The surface this nanobody covered on its target, a bacterial DUF2283 domain-containing protein, was mostly helical, rich in acidic side chains, and bordered by hydrophobic strand residues. All structures and binding effects described here were predicted by computation, and none was measured.

Target sequence: MAQYYFEREVRTSNGECYTVLEDGKSIGRLDLHFVPGIVHGTLVVSESLTQDAIQELMSMIDEDLTDAIGVERDDLVIHVHQGRDLGVFTHNDPNIHEGHGDSGTTTPPAGA

Starting nanobody: QVQLVESGGGLVQPGGSLRLSCAASGFFFRFADMTWVRQAPGKGPEWIATISPSDDTYYDDSTKGRFTISRDNAKNTLYLQMTSLKPEDTALYYCAKITARNRPPGLGGIDYRGPGTQVTVSS

Computed backbone of the complex, before any changes:
């Protein structure tokens, strides 16, 4: 059974951003926004994840993030998408695309 | 905020049937493994059945064939259909959510449980 980890990259007063790891390999991203009574977020995972793996990951998000965040909530709302990682683009980081594995020609993502 | 509330218990004659319900809230029910457990007075808890998010079911041998676990993800409700009830089935029945980190059949990995509903099988 694969081991999933959430590595926090960003924390603000009203949100957190995570890299999702499967056995040490990045397979997705989880971005959360804390609003009154609701934790709202977006999970993007690799096309390689099976539906069973996504179901397991969703259950772990429900458990692990509840404990780790410590934010009381009436609801957790997660939008889930599968897709290819097209890379990370910054103004100042010369290491964009390092280690992502995509080989195709791609249009850079619009906006931030 | 996880809440599990069982209903449907009561007094029933041997050979009778009951359907237990468990209303769930405060977590992603559709992605959780769910289980039924029973406990008679003065005895340890006894695992009955587990159902996965994909409707795969697992049963203890003592109730297999008589009890059926099912779920309705649209209603966030877990069910236990019991038939051919015996006096030995008299117990407090409760539903439980299994942690995603450990998903064995049985009692291991119970994360949250409900208060239970009493089932009494007596002539």
């Amino acid at each position: 059974m694969a081991q999933y980890y959430f590595e926090r990259e960003v924390r603000t007063s009203n949100g957190e951003c995570y890299t999702v790891l499967e056995d040490g390999k990045s397979i997705g991203r989880l971005d959360l926004h804390f609003v009154p009574g609701i934790v709202h977020g977006t999970l993007v995972v690799s096309e390689s994840l099976t539906q069973d793996a996504i179901q397991e990951l969703m259950s772990m998000i429900d458990e692990d993030l509840t404990d780790a965040i410590g934010v009381e909530r009436d609801d957790l709302v997660i939008h889930v998408h599968q897709g290819r990682d097209l890379g990370v683009f910054t103004h100042n980081d010369p290491n964009i695309h390092e280690g992502h594995g995509d080989s195709g020609t791609t249009t850079p993502p619009a906006g931030a | 905020q996880v809440q599990l509330v069982e209903s449907g218990g009561g007094l029933v004659q041997p050979g009778g049937s009951l359907r237990l319900s468990c209303a769930a809230s405060g977590f992603f029910f559709r992605f959780a493994d769910m289980t039924w457990v029973r406990q008679a007075p003065g005895k340890g808890p006894e695992w009955i059945a587990t159902i996965s998010p994909s409707d795969d079911t697992y049963y203890d041998d003592s109730t297999k064939g008589r009890f059926t676990i099912s779920r309705d993800n649209a209603k966030n409700t877990l069910y236990l259909q019991m038939t051919s009830l015996k006096p030995e089935d008299t117990a407090l029945y409760y539903c439980a959510k299994i942690t995603a980190r450990n998903r064995p059949p049985g009692l291991g990995g119970i994360d949250y449980r409900g208060p239970g509903t009493q089932v009494t099988v007596s002539s």

The first variant combined A to H at position 32 in CDR1 with T to S at position 99 in CDR3. The alanine had grazed target S59, and the threonine had hydrogen-bonded to target E63. With both applied, predicted binding was enhanced, and this became the working design. H32 lay against target S59, D62 and E63 and hydrogen-bonded to D62, while S99 kept the E63 bond. This pairing alone could not assign the credit.

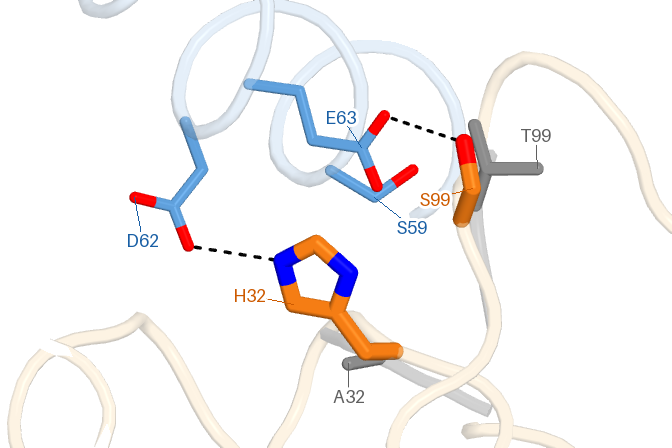
The swaps at 32 and 99 beside target S59, D62 and E63, with old side chains gray, new ones orange and target residues blue. Only one of the repeated predictions is pictured each time, with dashes for its possible hydrogen bonds; the text counts only contacts that most of the models share.

Next came F to Y at position 31 with A to K at position 100. The phenylalanine had rested on target Q55, M58 and S59, and the alanine on S59 and M60, its backbone bonded to E63. Introducing the pair lowered predicted binding, so it was dropped. Y31 lost target S59, K100 lost target M60, and binder S54 lost a hydrogen bond to target D52. Either larger side chain may have disturbed the fit.

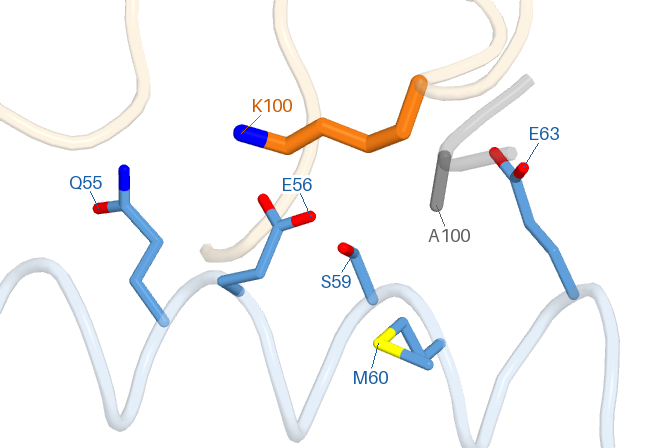
A to K at position 100, near target S59, M60 and E63.

P to S at position 104 changed a CDR3 residue with no lasting target contact. The computed result was a gain over the working design, and the swap was kept. Serine made no lasting contact either, so the contacts did not explain this, though replacing proline might have relaxed the loop.

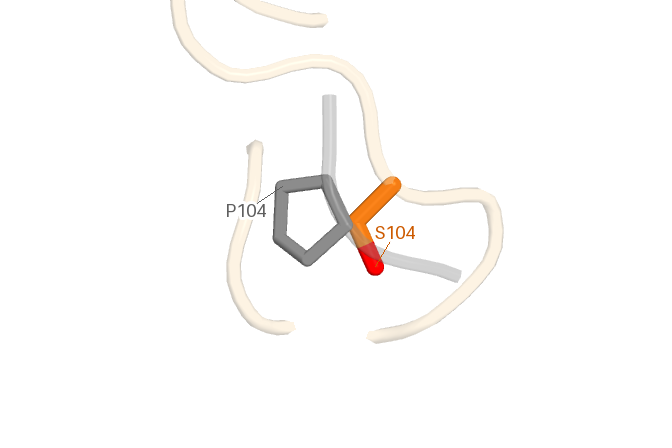
P to S at position 104, with no target residue close enough to draw.

F to Y at position 31 was then tried alone, on the ring covering target Q55, M58 and S59. The binder's modelled hold was weaker, and phenylalanine stayed. Tyrosine reached the same three residues, so any cost was subtler, perhaps that of partly burying a hydroxyl.

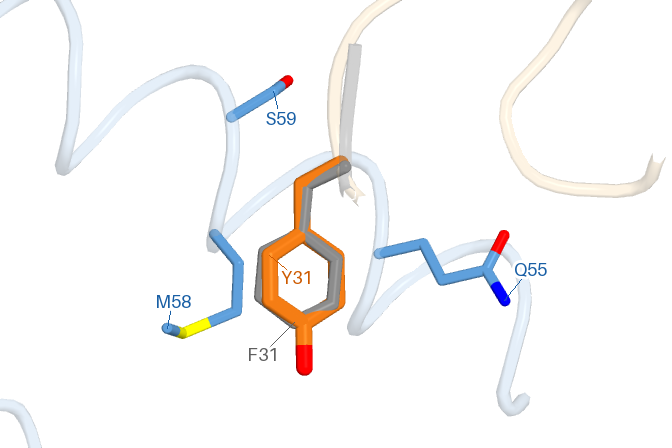
F to Y at position 31, against target Q55, M58 and S59.

Y to N at position 112 replaced a CDR3 tyrosine that brushed target T66 and D67. Against the working design, this was predicted to give a poorer binder, and it was set aside. Asparagine had no persistent contact, suggesting it was too short to reach the target.

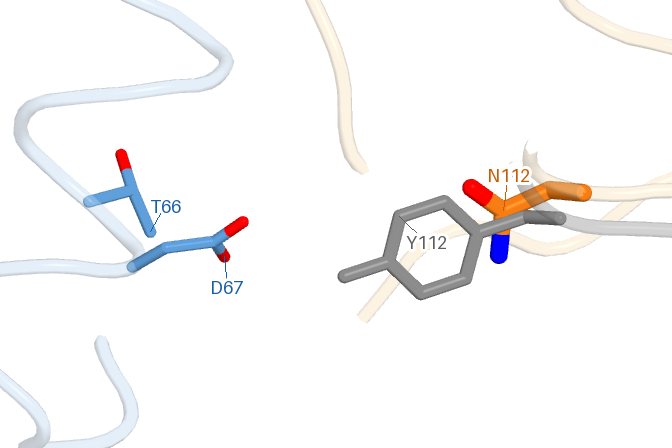
Y to N at position 112, beside target T66 and D67.

Another variant paired S to H at position 99 with A to V at position 100. Both old residues had hydrogen-bonded to target E63, the alanine through its backbone while sitting on S59 and M60. The pair was predicted to disfavor complex formation and was not kept. Both bonds survived and V100 added contact with E63, so the contacts showed no obvious fault, although the extra bulk may have strained the loop.

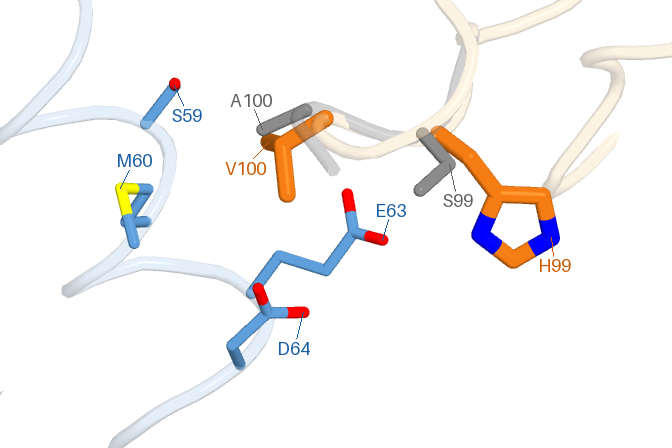
S to H at 99 and A to V at 100, near target S59, M60, E63 and D64.

H to A at position 32 removed the ring that touched target S59 and hydrogen-bonded to D62. With this reversal applied, predicted binding was roughly maintained, and the working design retained histidine. Alanine only skimmed target S59, but the backbone of binder F31 gained a hydrogen bond to that serine, possibly compensating. By inference, the first variant's gain may have owed more to binder S99.

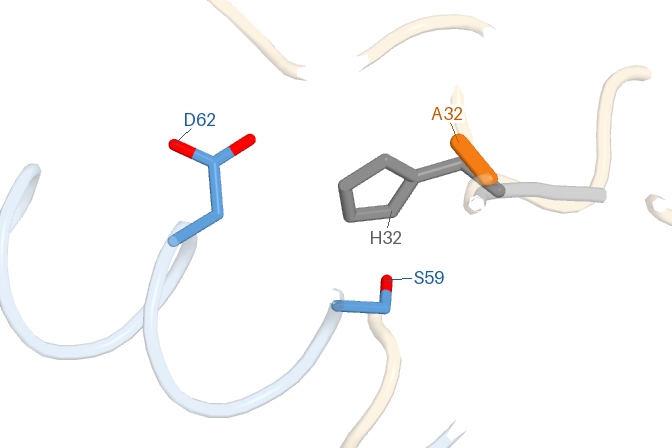
H to A at position 32, beside target S59 and D62.

K to R at position 97 altered a CDR3 lysine salt-bridged to target E63. Introducing arginine lowered computed binding, so lysine stayed. R97 made only glancing contact with target D62 and E63, and the bridge was gone. Positive charge apparently needed the right reach and shape as well.

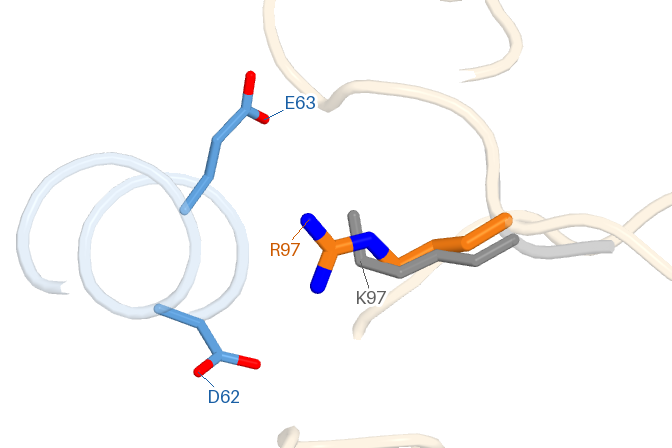
K to R at position 97, near target D62 and E63.

S to R at position 54 came together with R to L at position 101. The CDR2 serine had lightly touched target D52 and Q55. The arginine had salt-bridged target D64, leaned on M60 and hydrogen-bonded to the Y4 backbone. The predicted result was a large loss, and both swaps were discarded. No reliable bound structure emerged. Losing the salt bridge was a plausible cause, but crowding at binder position 54 could not be excluded.

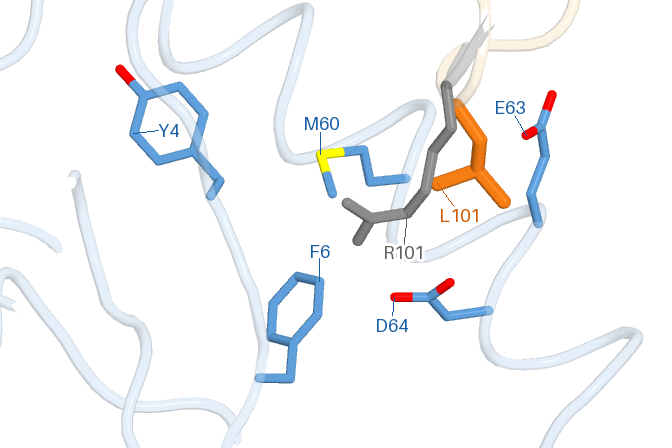
R to L at position 101, with target Y4, M60 and D64.

S to V at position 99 exchanged the hydroxyl bonded to target E63 for a branched hydrocarbon. The modelled hold was far weaker, and serine stayed. The variant could not be placed on the target with confidence. Threonine, serine and histidine had all bonded to that glutamate, which valine's side chain cannot do, so the missing donor probably mattered.

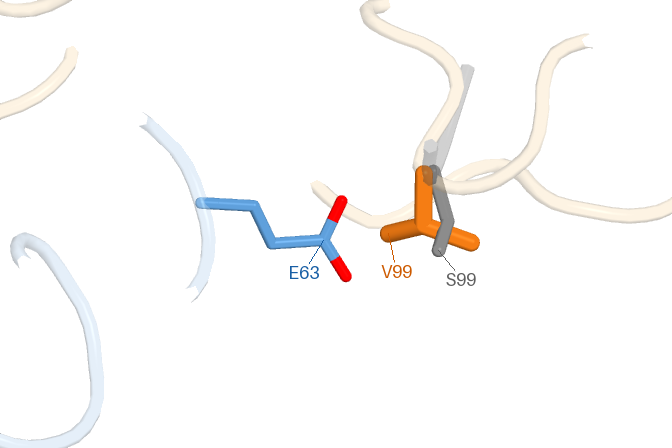
S to V at position 99, laid onto the earlier design's pose beside target E63.

H to Q at position 32 again replaced the histidine lying on target S59 and bonded to D62. This was predicted to leave a poorer binder and was dropped. Glutamine touched target S59 and bonded to its backbone, but lost D62. Alanine had lost D62 without evident penalty, so the cost may have come from accommodating a longer, flexible polar chain.

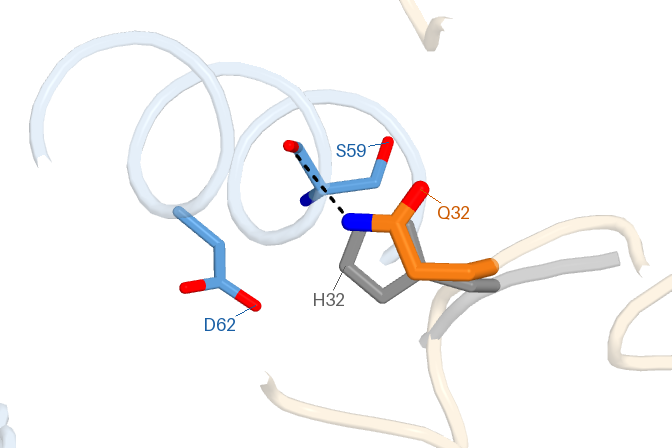
H to Q at position 32, near target S59 and D62.

D to Q at position 111 changed a CDR3 aspartate that sat close to the similarly charged target E63. The swap was predicted to favor complex formation and joined the working design. Glutamine lay against E63 and hydrogen-bonded to target D67, while binder A100 also gained contact with E63. The neutral amide likely relieved repulsion while offering a donor to the acidic surface.

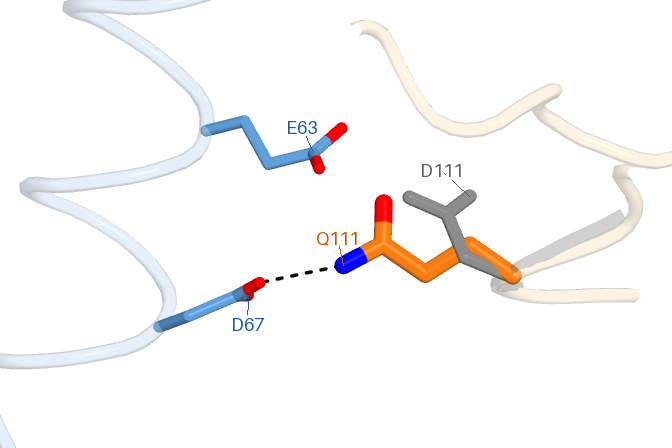
D to Q at position 111, with target E63 and D67.

F to I at position 31 was combined with R to H at position 101. The phenylalanine had covered target Q55, M58 and S59, and the arginine had touched M60 and salt-bridged D64. With both applied, predicted binding was greatly reduced, and neither was kept. I31 retained those neighbors, H101 kept target M60 but made only a hydrogen bond to D64, and binder F28 lost target I78. Weaker charge pairing and the missing phenyl ring could both have contributed.

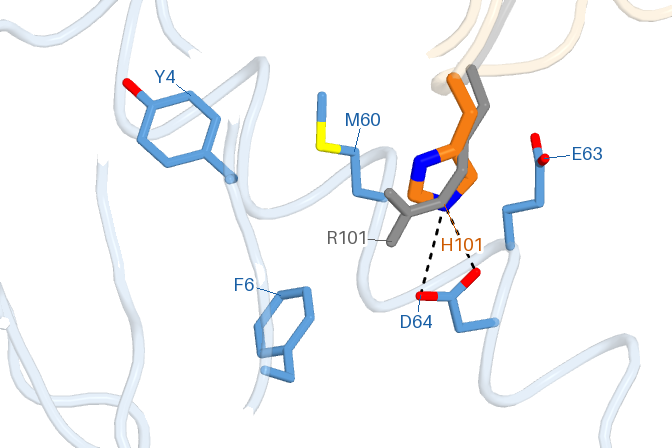
R to H at position 101, near target M60, E63 and D64.

F to R at position 31 was paired with P to L at position 53, replacing the same ring over target Q55, M58 and S59 and a CDR2 proline that grazed Q55. Introducing them sharply lowered predicted binding, and the working design stood. There was no trustworthy pose to inspect. A charge on target M58 or a reshaped CDR2 might have been responsible.

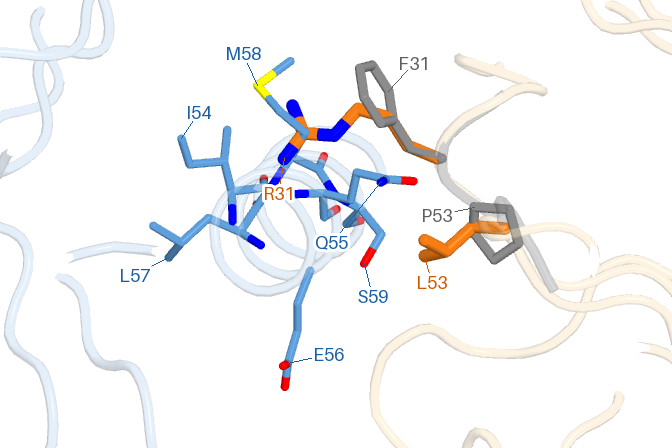
F to R at 31 and P to L at 53, laid onto the earlier design's pose near target Q55, M58 and S59.

A to G at position 100 removed a methyl group nestled against target S59, M60 and E63. The computed result was a large loss, so alanine stayed. Glycine kept only the backbone bond to E63. Binder R101 shifted its packing from target M60 to D64, and binder Q111 and Y112 lost hydrogen bonds to target D67. The methyl probably both filled space and steadied the loop.

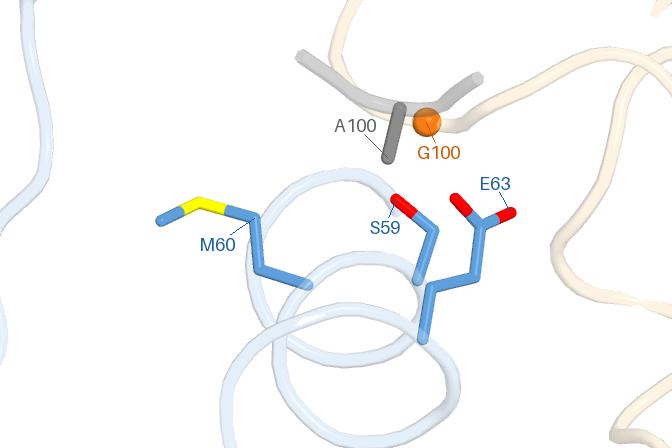
A to G at position 100, against target S59, M60 and E63.

R to L at position 30 accompanied F to I at position 31. The arginine had just reached target Q55, and the ring had rested on Q55, M58 and S59. The modelled hold was far weaker, and the pair was rejected. L30 made no stable contact and I31 lost Q55. Binder S99 also lost its bond to target E63, and binder A100 left target S59 and M60. This suggested that changes in CDR1 could unseat CDR3, though neither swap was isolated.

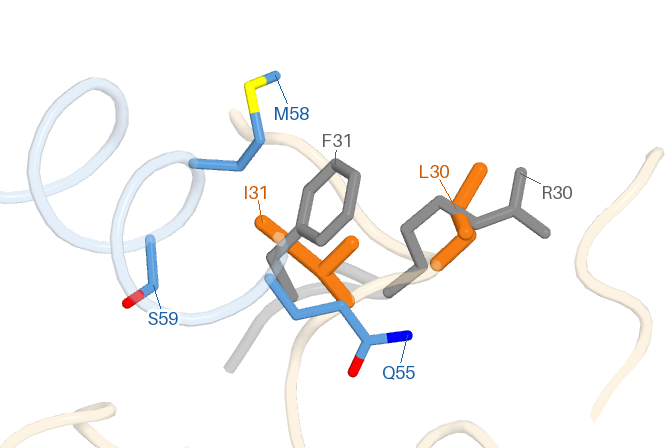
R to L at 30 and F to I at 31, beside target Q55, M58 and S59.

The best design overall carried H32, S99, S104 and Q111. It was predicted to bind far better than the start, with a confidently modelled interface.

Final nanobody: QVQLVESGGGLVQPGGSLRLSCAASGFFFRFHDMTWVRQAPGKGPEWIATISPSDDTYYDDSTKGRFTISRDNAKNTLYLQMTSLKPEDTALYYCAKISARNRSPGLGGIQYRGPGTQVTVSS

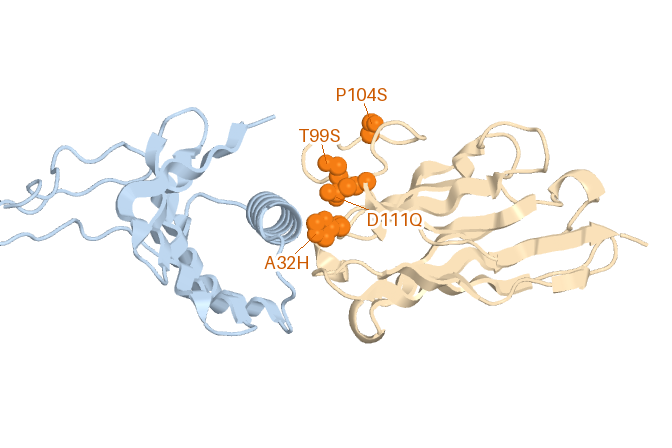
The whole final complex, target pale blue and binder pale orange, with side chains that differ from the start as orange spheres.

For this target, the predictions favored aromatic packing from CDR1 beside polar and positive groups from CDR3. Binder F28, never varied, covered target M58, D62, L76 and I78, and binder F31 covered Q55, M58 and S59. Every variant replacing F31 fared worse, though only tyrosine was tested alone. Position 32 accepted histidine or alanine better than glutamine.

In CDR3, they favored lysine at 97 and a small hydrogen-bond donor at 99 for target E63, alanine at 100 against target S59 and M60, and arginine at 101 for target D64, though that arginine was only changed in paired swaps. Glutamine at 111 and tyrosine at 112 suited target D67, and serine beat proline at 104 without any steady contact. The things to avoid were negative charge near target E63 and, on the binder, arginine at 97, valine at 99, glycine at 100, and probably added bulk at 99 or 100.